The starting design was a 91-residue minibinder against the protein component of ribonuclease P from Enterococcus faecalis.

Target sequence: MKKSYRVKKEKEFQQVFNKKQSCANRRFVVYVLEKPQQAHFRVGISVGKKIGNAVTRNAVKRKIRASLFQLKDRISPEIDFIVIARPGLEKLSSEEVKANLTHVLNLAKILDVREGIE

Starting binder sequence: NKEKERIKKEILSIFRKILLSKSKKKREEYNEQINELMKHLSPEDNLEVFEEALEIIDEMGIEAPWTMTFKADPKNGGRFRFDIDFPDSDQ

Here is the predicted structure of the unmutated complex.
Amino acid sequence: MKKSYRVKKEKEFQQVFNKKQSCANRRFVVYVLEKPQQAHFRVGISVGKKIGNAVTRNAVKRKIRASLFQLKDRISPEIDFIVIARPGLEKLSSEEVKANLTHVLNLAKILDVREGIE
Amino acid sequence: NKEKERIKKEILSIFRKILLSKSKKKREEYNEQINELMKHLSPEDNLEVFEEALEIIDEMGIEAPWTMTFKADPKNGGRFRFDIDFPDSDQ
Repeated sequence: MKKSYRVKKEKEFQQVFNKKQSCANRRFVVYVLEKPQQAHFRVGISVGKKIGNAVTRNAVKRKIRASLFQLKDRISPEIDFIVIARPGLEKLSSEEVKANLTHVLNLAKILDVREGIE
Repeated sequence: NKEKERIKKEILSIFRKILLSKSKKKREEYNEQINELMKHLSPEDNLEVFEEALEIIDEMGIEAPWTMTFKADPKNGGRFRFDIDFPDSDQ
């Protein structure tokens, strides 16, 4: 995932958290901020200490980034969003991580929203 | 302040009843009660309640698949709506 697709600044993270649109399933929480006229989405990933030690958290982050890369062309461009790992995600395979991420992004209405629009 | 805290506590009390209920109909009724109460709170206060509800799920060790959303409802002019659902739990 290109670095321009990442939410990097603490101030920008706070703006996404404060925007009141949130969706969760058992494995993920997603907060969404609409960014009109933005060329491509930006994403922040948060993996907390409840997930495990630094090695475990980094492994989870890698799986989430890989899933986001595979999904990038299906994600709405005019958003910033934050993906938060929930406990238990560390025990899932890469395929299960992608399935749960796909599910929560669809729940948030930011997956496949504009595809096929004539 | 005291009224908003009372409302928040009532919402979370109803939310716990949803988590303990095995009836889809009762869960839907409780969900509507939550939304009626949320009309009296700011969107920021309701987001705080959403986040506290996630902590309750973690505390109670809920293992069944679930989804939870707090977002604008296009059918109601964009007014925010809370929903919790257990898609594989039909009892």

The binder's first strand lay alongside a target strand, with backbone hydrogen bonds from M68 to target A24 and from F70 to target S22. Binder W66 rested against target A24, N25, R26 and R86. From the binder's third helix, F50 touched target S22, L54 met target V29, E51 hydrogen-bonded to target Y31, and D58 formed a salt bridge with target R86. Binding was never measured; all structures and outcomes here are computed predictions.

## Mutant 1

With D58->Y, W66->Q, M68->L and K71->I, the modelled complex seemed far more loosely bound than the starting one. No reliable binding arrangement emerged. The substitutions removed the charge paired with target R86, the broad tryptophan ring and the lysine that reached target Q21 and L107, but their effects could not be separated.

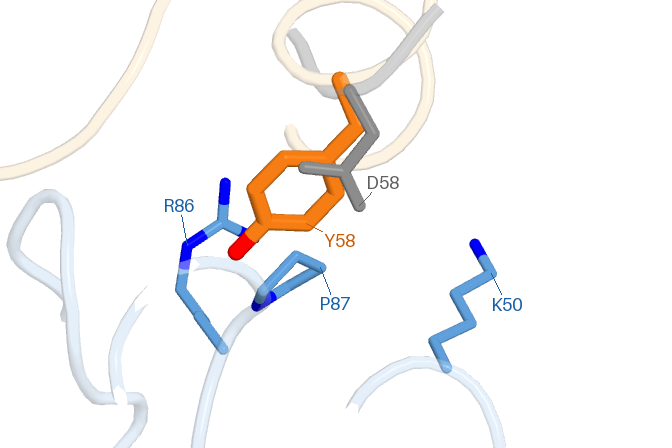
D58->Y laid onto the earlier pose near target K50, R86 and P87, with the old side chain gray, the new one orange and target residues blue. Only one of the repeated predictions is pictured each time, with dashes for its possible hydrogen bonds; the text goes by what most predictions agree on, which may be fewer bonds.

## Mutant 2

E44->F was predicted to be binding-neutral. The helix glutamate had touched target K20, whereas phenylalanine found no steady partner. Binder P43 also left that lysine, while binder E63 gained a salt bridge with target R26. The contacts with K20 from this end of the helix appeared dispensable.

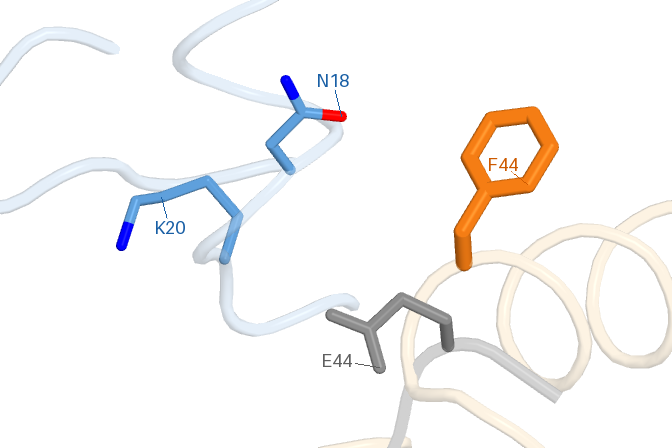
E44->F beside target N18 and K20.

## Mutant 3

In silico, T69->L lowered affinity for the target. Leucine still touched target C23 and L107, but binder K71 lost its hydrogen bond to the L107 backbone and binder P43 left target K20, although the E63 salt bridge appeared again. Threonine is compact and favors strands, so the larger leucine may have fitted this strand position less well.

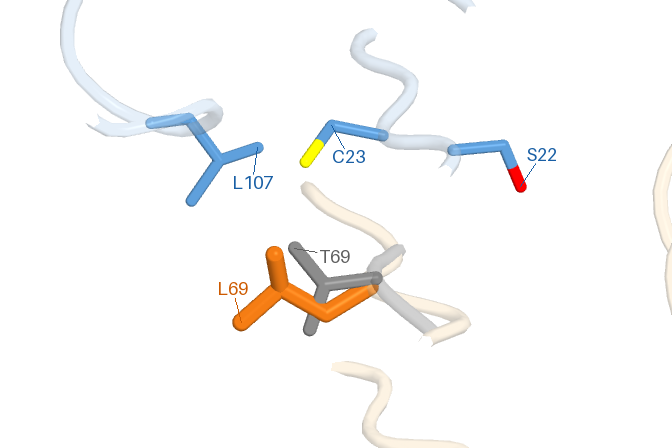
T69->L with target S22, C23 and L107.

## Mutant 4

P43->A with E63->D, compared with the current lead (still the starting design), was predicted to preserve affinity. Alanine retained the contact with target K20, and aspartate kept the loop's backbone hydrogen bond to target R26, a bond that needs no particular side-chain length.

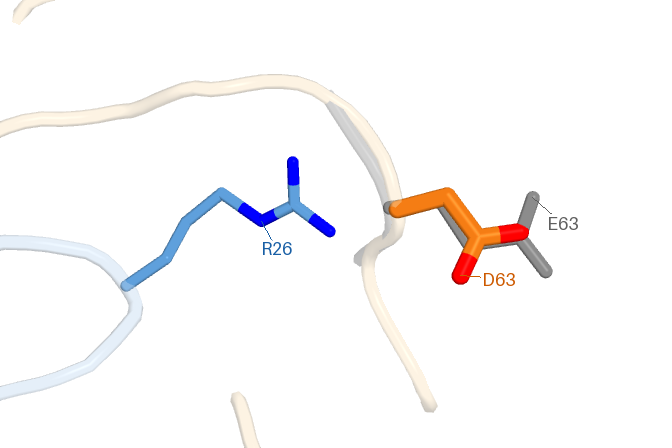
E63->D beside target R26.

## Mutant 5

With E55->K, the binder was expected to grip the target better, and this mutant became the current lead. Neither side chain at this helix position touched the target steadily, so the contacts did not explain the gain. Removing one negative charge from an acidic helix may have eased repulsion within the binder.

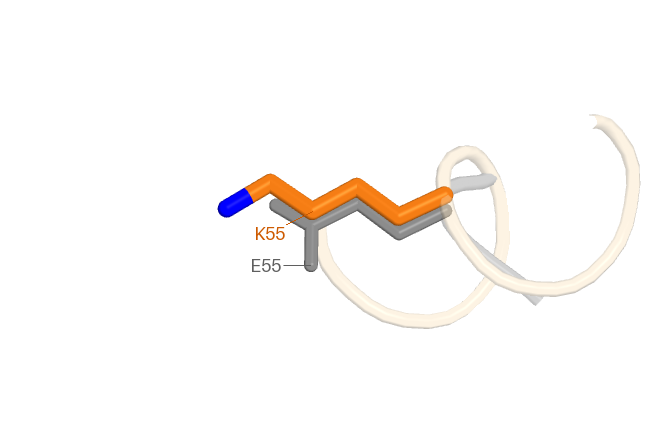
E55->K, with no target residue close enough to be drawn.

## Mutant 6

With E63->L, the predicted complex seemed more loosely bound than the current lead. The backbone hydrogen bond to target R26 survived, and binder E44 touched target K20. Contacts therefore offered little explanation, though a hydrophobic side chain may have been poorly suited to a loop beside a charged arginine.

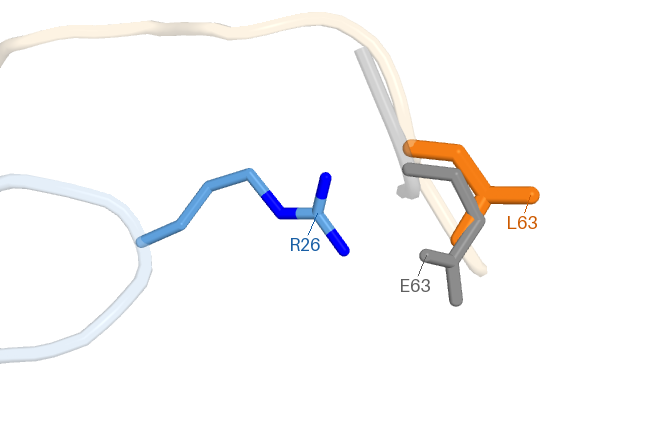
E63->L beside target R26.

## Mutant 7

L54->Q was a large loss for predicted binding. Glutamine gave up the contact with target V29 and hydrogen-bonded to target R86 instead. Binder F80 lost target Q21, while binder E44 and L47 met target K20. The new hydrogen bond apparently could not replace the nonpolar fit of leucine against valine.

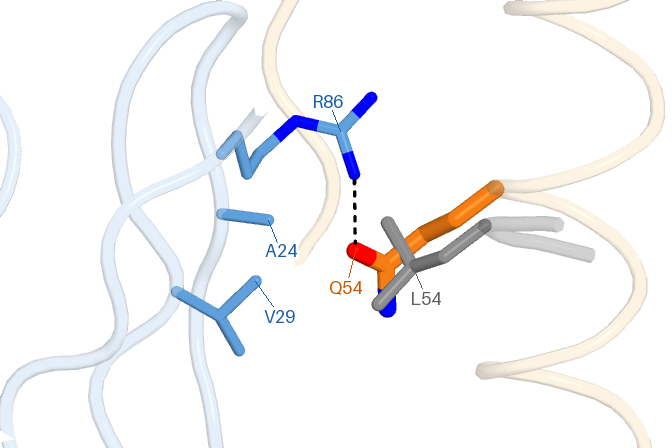
L54->Q among target A24, V29 and R86.

## Mutant 8

In silico, L54->R, A64->F, F70->L and F80->D together sharply lowered affinity, leaving the binder without a dependable placement. Charges replaced the nonpolar groups that had met target V29 (binder L54) and target K20 and Q21 (binder F80). The result agreed with mutant 7, but no single substitution could be blamed.

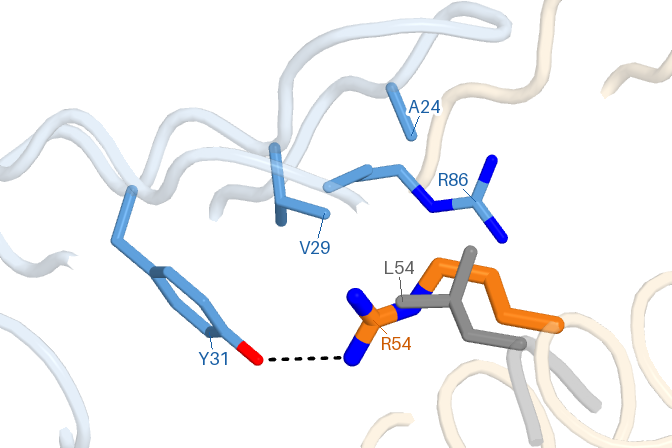
L54->R among target A24, V29, Y31 and R86.

## Mutant 9

W66->Q, compared with the current lead, was predicted to reduce affinity severely. The model could no longer settle on a complex. Tryptophan had spanned target A24, N25, R26 and R86, and its flat aromatic face suits arginine side chains. Glutamine probably offered too little surface, and this substitution might alone have accounted for mutant 1.

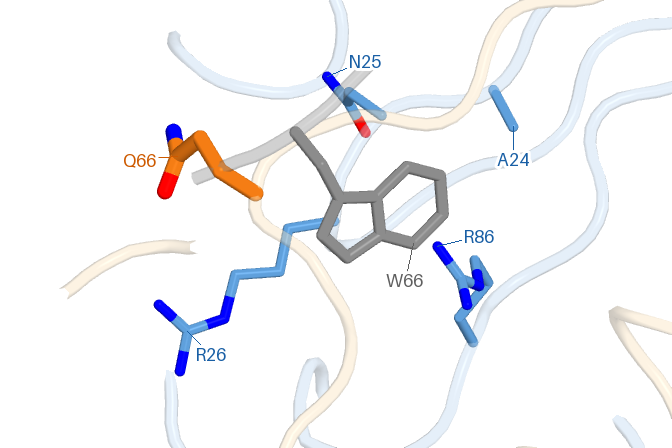
W66->Q with target A24, N25, R26 and R86.

## Mutant 10

With E44->K, the binder was expected to grip the target about as well as before. In the current lead the glutamate had no steady contact, and lysine made none either. As in mutant 2, this position seemed tolerant, even of a positive charge near target K20.

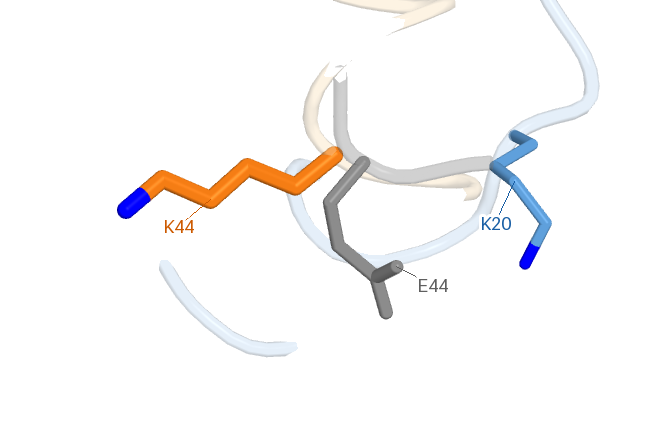
E44->K near target K20.

## Mutant 11

With L54->D, the computed complex seemed far more loosely bound. No trustworthy structure of the pair was obtained. Aspartate is short, charged and costly to bury, so it was probably a poor partner for target V29, even with target R86 nearby.

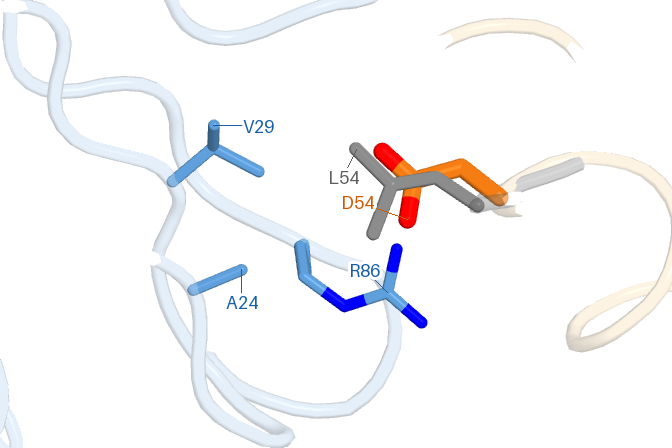
L54->D laid onto the earlier pose near target A24, V29 and R86.

## Mutant 12

The combination of E51->T, L54->R, E63->Q and F70->M was a heavy loss for predicted binding. The binder's placement was again uncertain. The glutamate that bonded to target Y31 and the leucine against target V29 were both gone. Mutants 7 and 11 made position 54 a likely cause, though the other substitutions could have contributed.

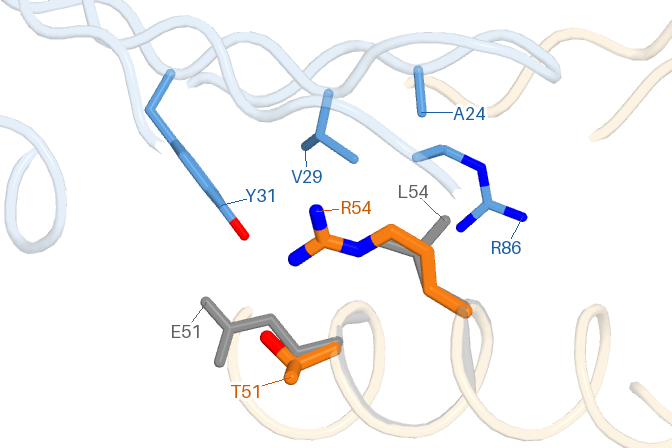
L54->R and E51->T laid onto the earlier pose near target A24, V29, Y31 and R86.

## Mutant 13

In silico, F70->V with S89->D raised affinity, and both were carried into the current lead alongside K55. Valine kept the backbone hydrogen bond to target S22, while loop position 89 had no steady contact before or after. Binder F50 gained contacts with target C23, V29 and Y31, and binder P43 left target K20. The smaller, strand-favoring valine may have made room for F50, but neither substitution was tested alone.

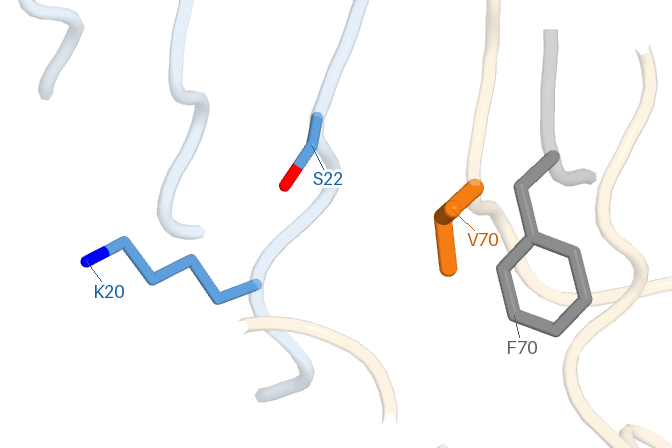
F70->V beside target K20 and S22.

## Mutant 14

W66->E with M68->F, compared with the current lead, was predicted to reduce affinity greatly. No convincing complex formed in the model. Glutamate might in principle have paired with target R26 or R86, but losing the ring probably mattered more, as mutant 9 suggested. The added bulk at position 68, which had paired with target A24, could not be judged separately.

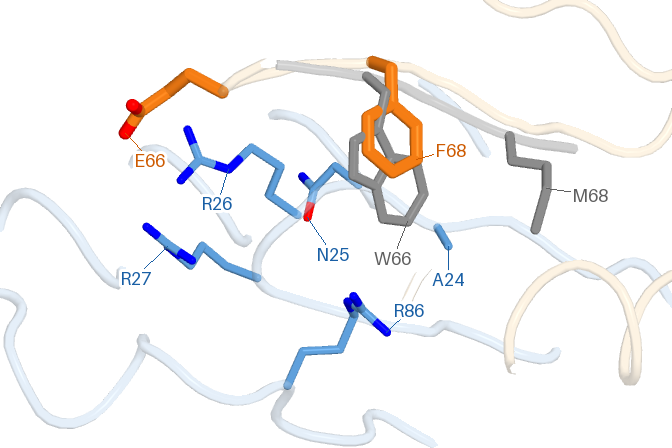
W66->E and M68->F laid onto the earlier pose near target A24, N25, R26, R27 and R86.

## Mutant 15

With E63->R, the binder's predicted grip on the target was about the same. In the current lead, E63 made both a salt bridge and a backbone hydrogen bond with target R26; arginine kept only the latter. Since aspartate and arginine were tolerated and leucine was not, polarity seemed to matter more here than the sign of the charge.

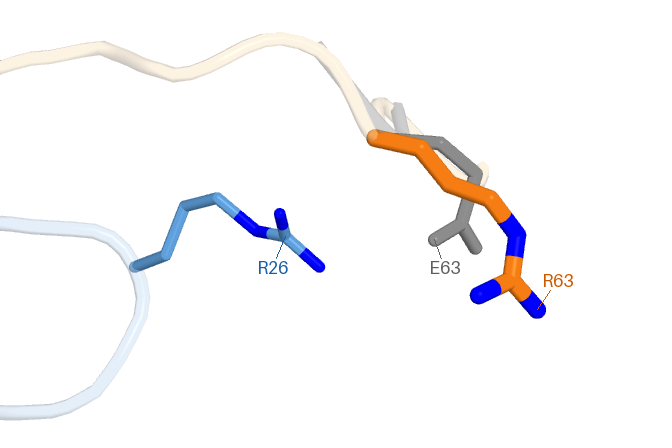
E63->R beside target R26.

## Mutant 16

With A53->S, P65->E, V70->Y and K71->H, the modelled complex seemed more tightly bound, and all four entered the current lead. Binder E65 formed a salt bridge with target R26, which proline had only grazed. Y70 kept the backbone bond to target S22, and S53, like the alanine before it, had no steady contact.

H71 gave up lysine's bond to target L107 and only brushed target K20 and Q21, while binder F50 lost target V29. However, binder A72 now lay against target K20 and formed a backbone hydrogen bond with it. The extended pairing and new salt bridge plausibly outweighed the losses, though credit belonged to the group.

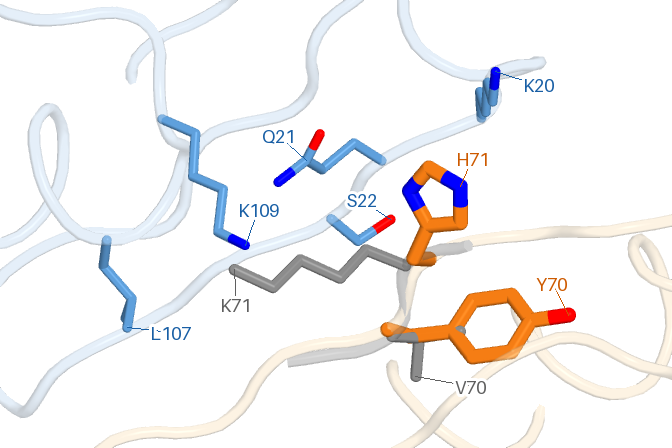
K71->H and V70->Y near target K20, Q21, S22, L107 and K109.

## Mutant 17

I57->V with Y70->T was a loss for predicted binding. Shortening the helix isoleucine removed a marginal contact with target R86. Threonine kept the backbone bond to target S22 and also rested against that residue, while binder F50 gained target A24 and V29. These added contacts did not explain the decline, and neither substitution was isolated.

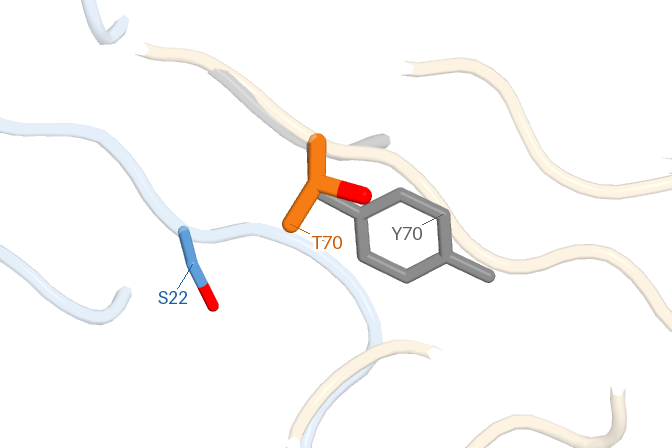
Y70->T beside target S22.

## What the predictions favored

Mutant 16 was the best design, with a confidently modelled interface and predicted binding far better than at the start. It differed from the starting design by A53->S, E55->K, P65->E, F70->Y, K71->H and S89->D.

Final binder sequence: NKEKERIKKEILSIFRKILLSKSKKKREEYNEQINELMKHLSPEDNLEVFEESLKIIDEMGIEAEWTMTYHADPKNGGRFRFDIDFPDDDQ

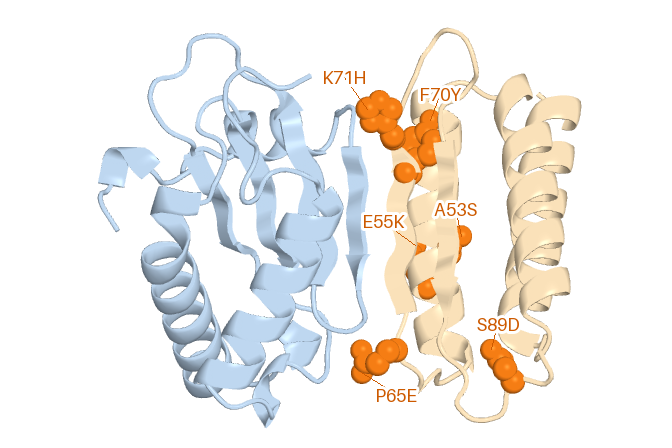
The final complex, with the target pale blue, the binder pale orange and side chains that differ from the start as orange spheres.

The predictions favored a binder that paired its backbone with target A24, S22 and K20, through positions 68, 70 and 72. Phenylalanine, valine and tyrosine all supported that pairing at position 70. The clearest side-chain needs were a broad aromatic residue, W66, against target A24, N25, R26 and R86, and a nonpolar one, L54, against target V29.

Around these, the models preferred compact threonine to leucine at 69, against target C23 and L107, and a polar residue at 63. The best design also set binder F50 against target S22 and C23, and acidic E51, D58 and E65 toward target Y31, R86 and R26, respectively, although none of these contacts was tested alone. Position 44 tolerated varied chemistry. Above all, the predictions argued against polar or charged replacements for L54 and W66, even where a target arginine offered a possible partner.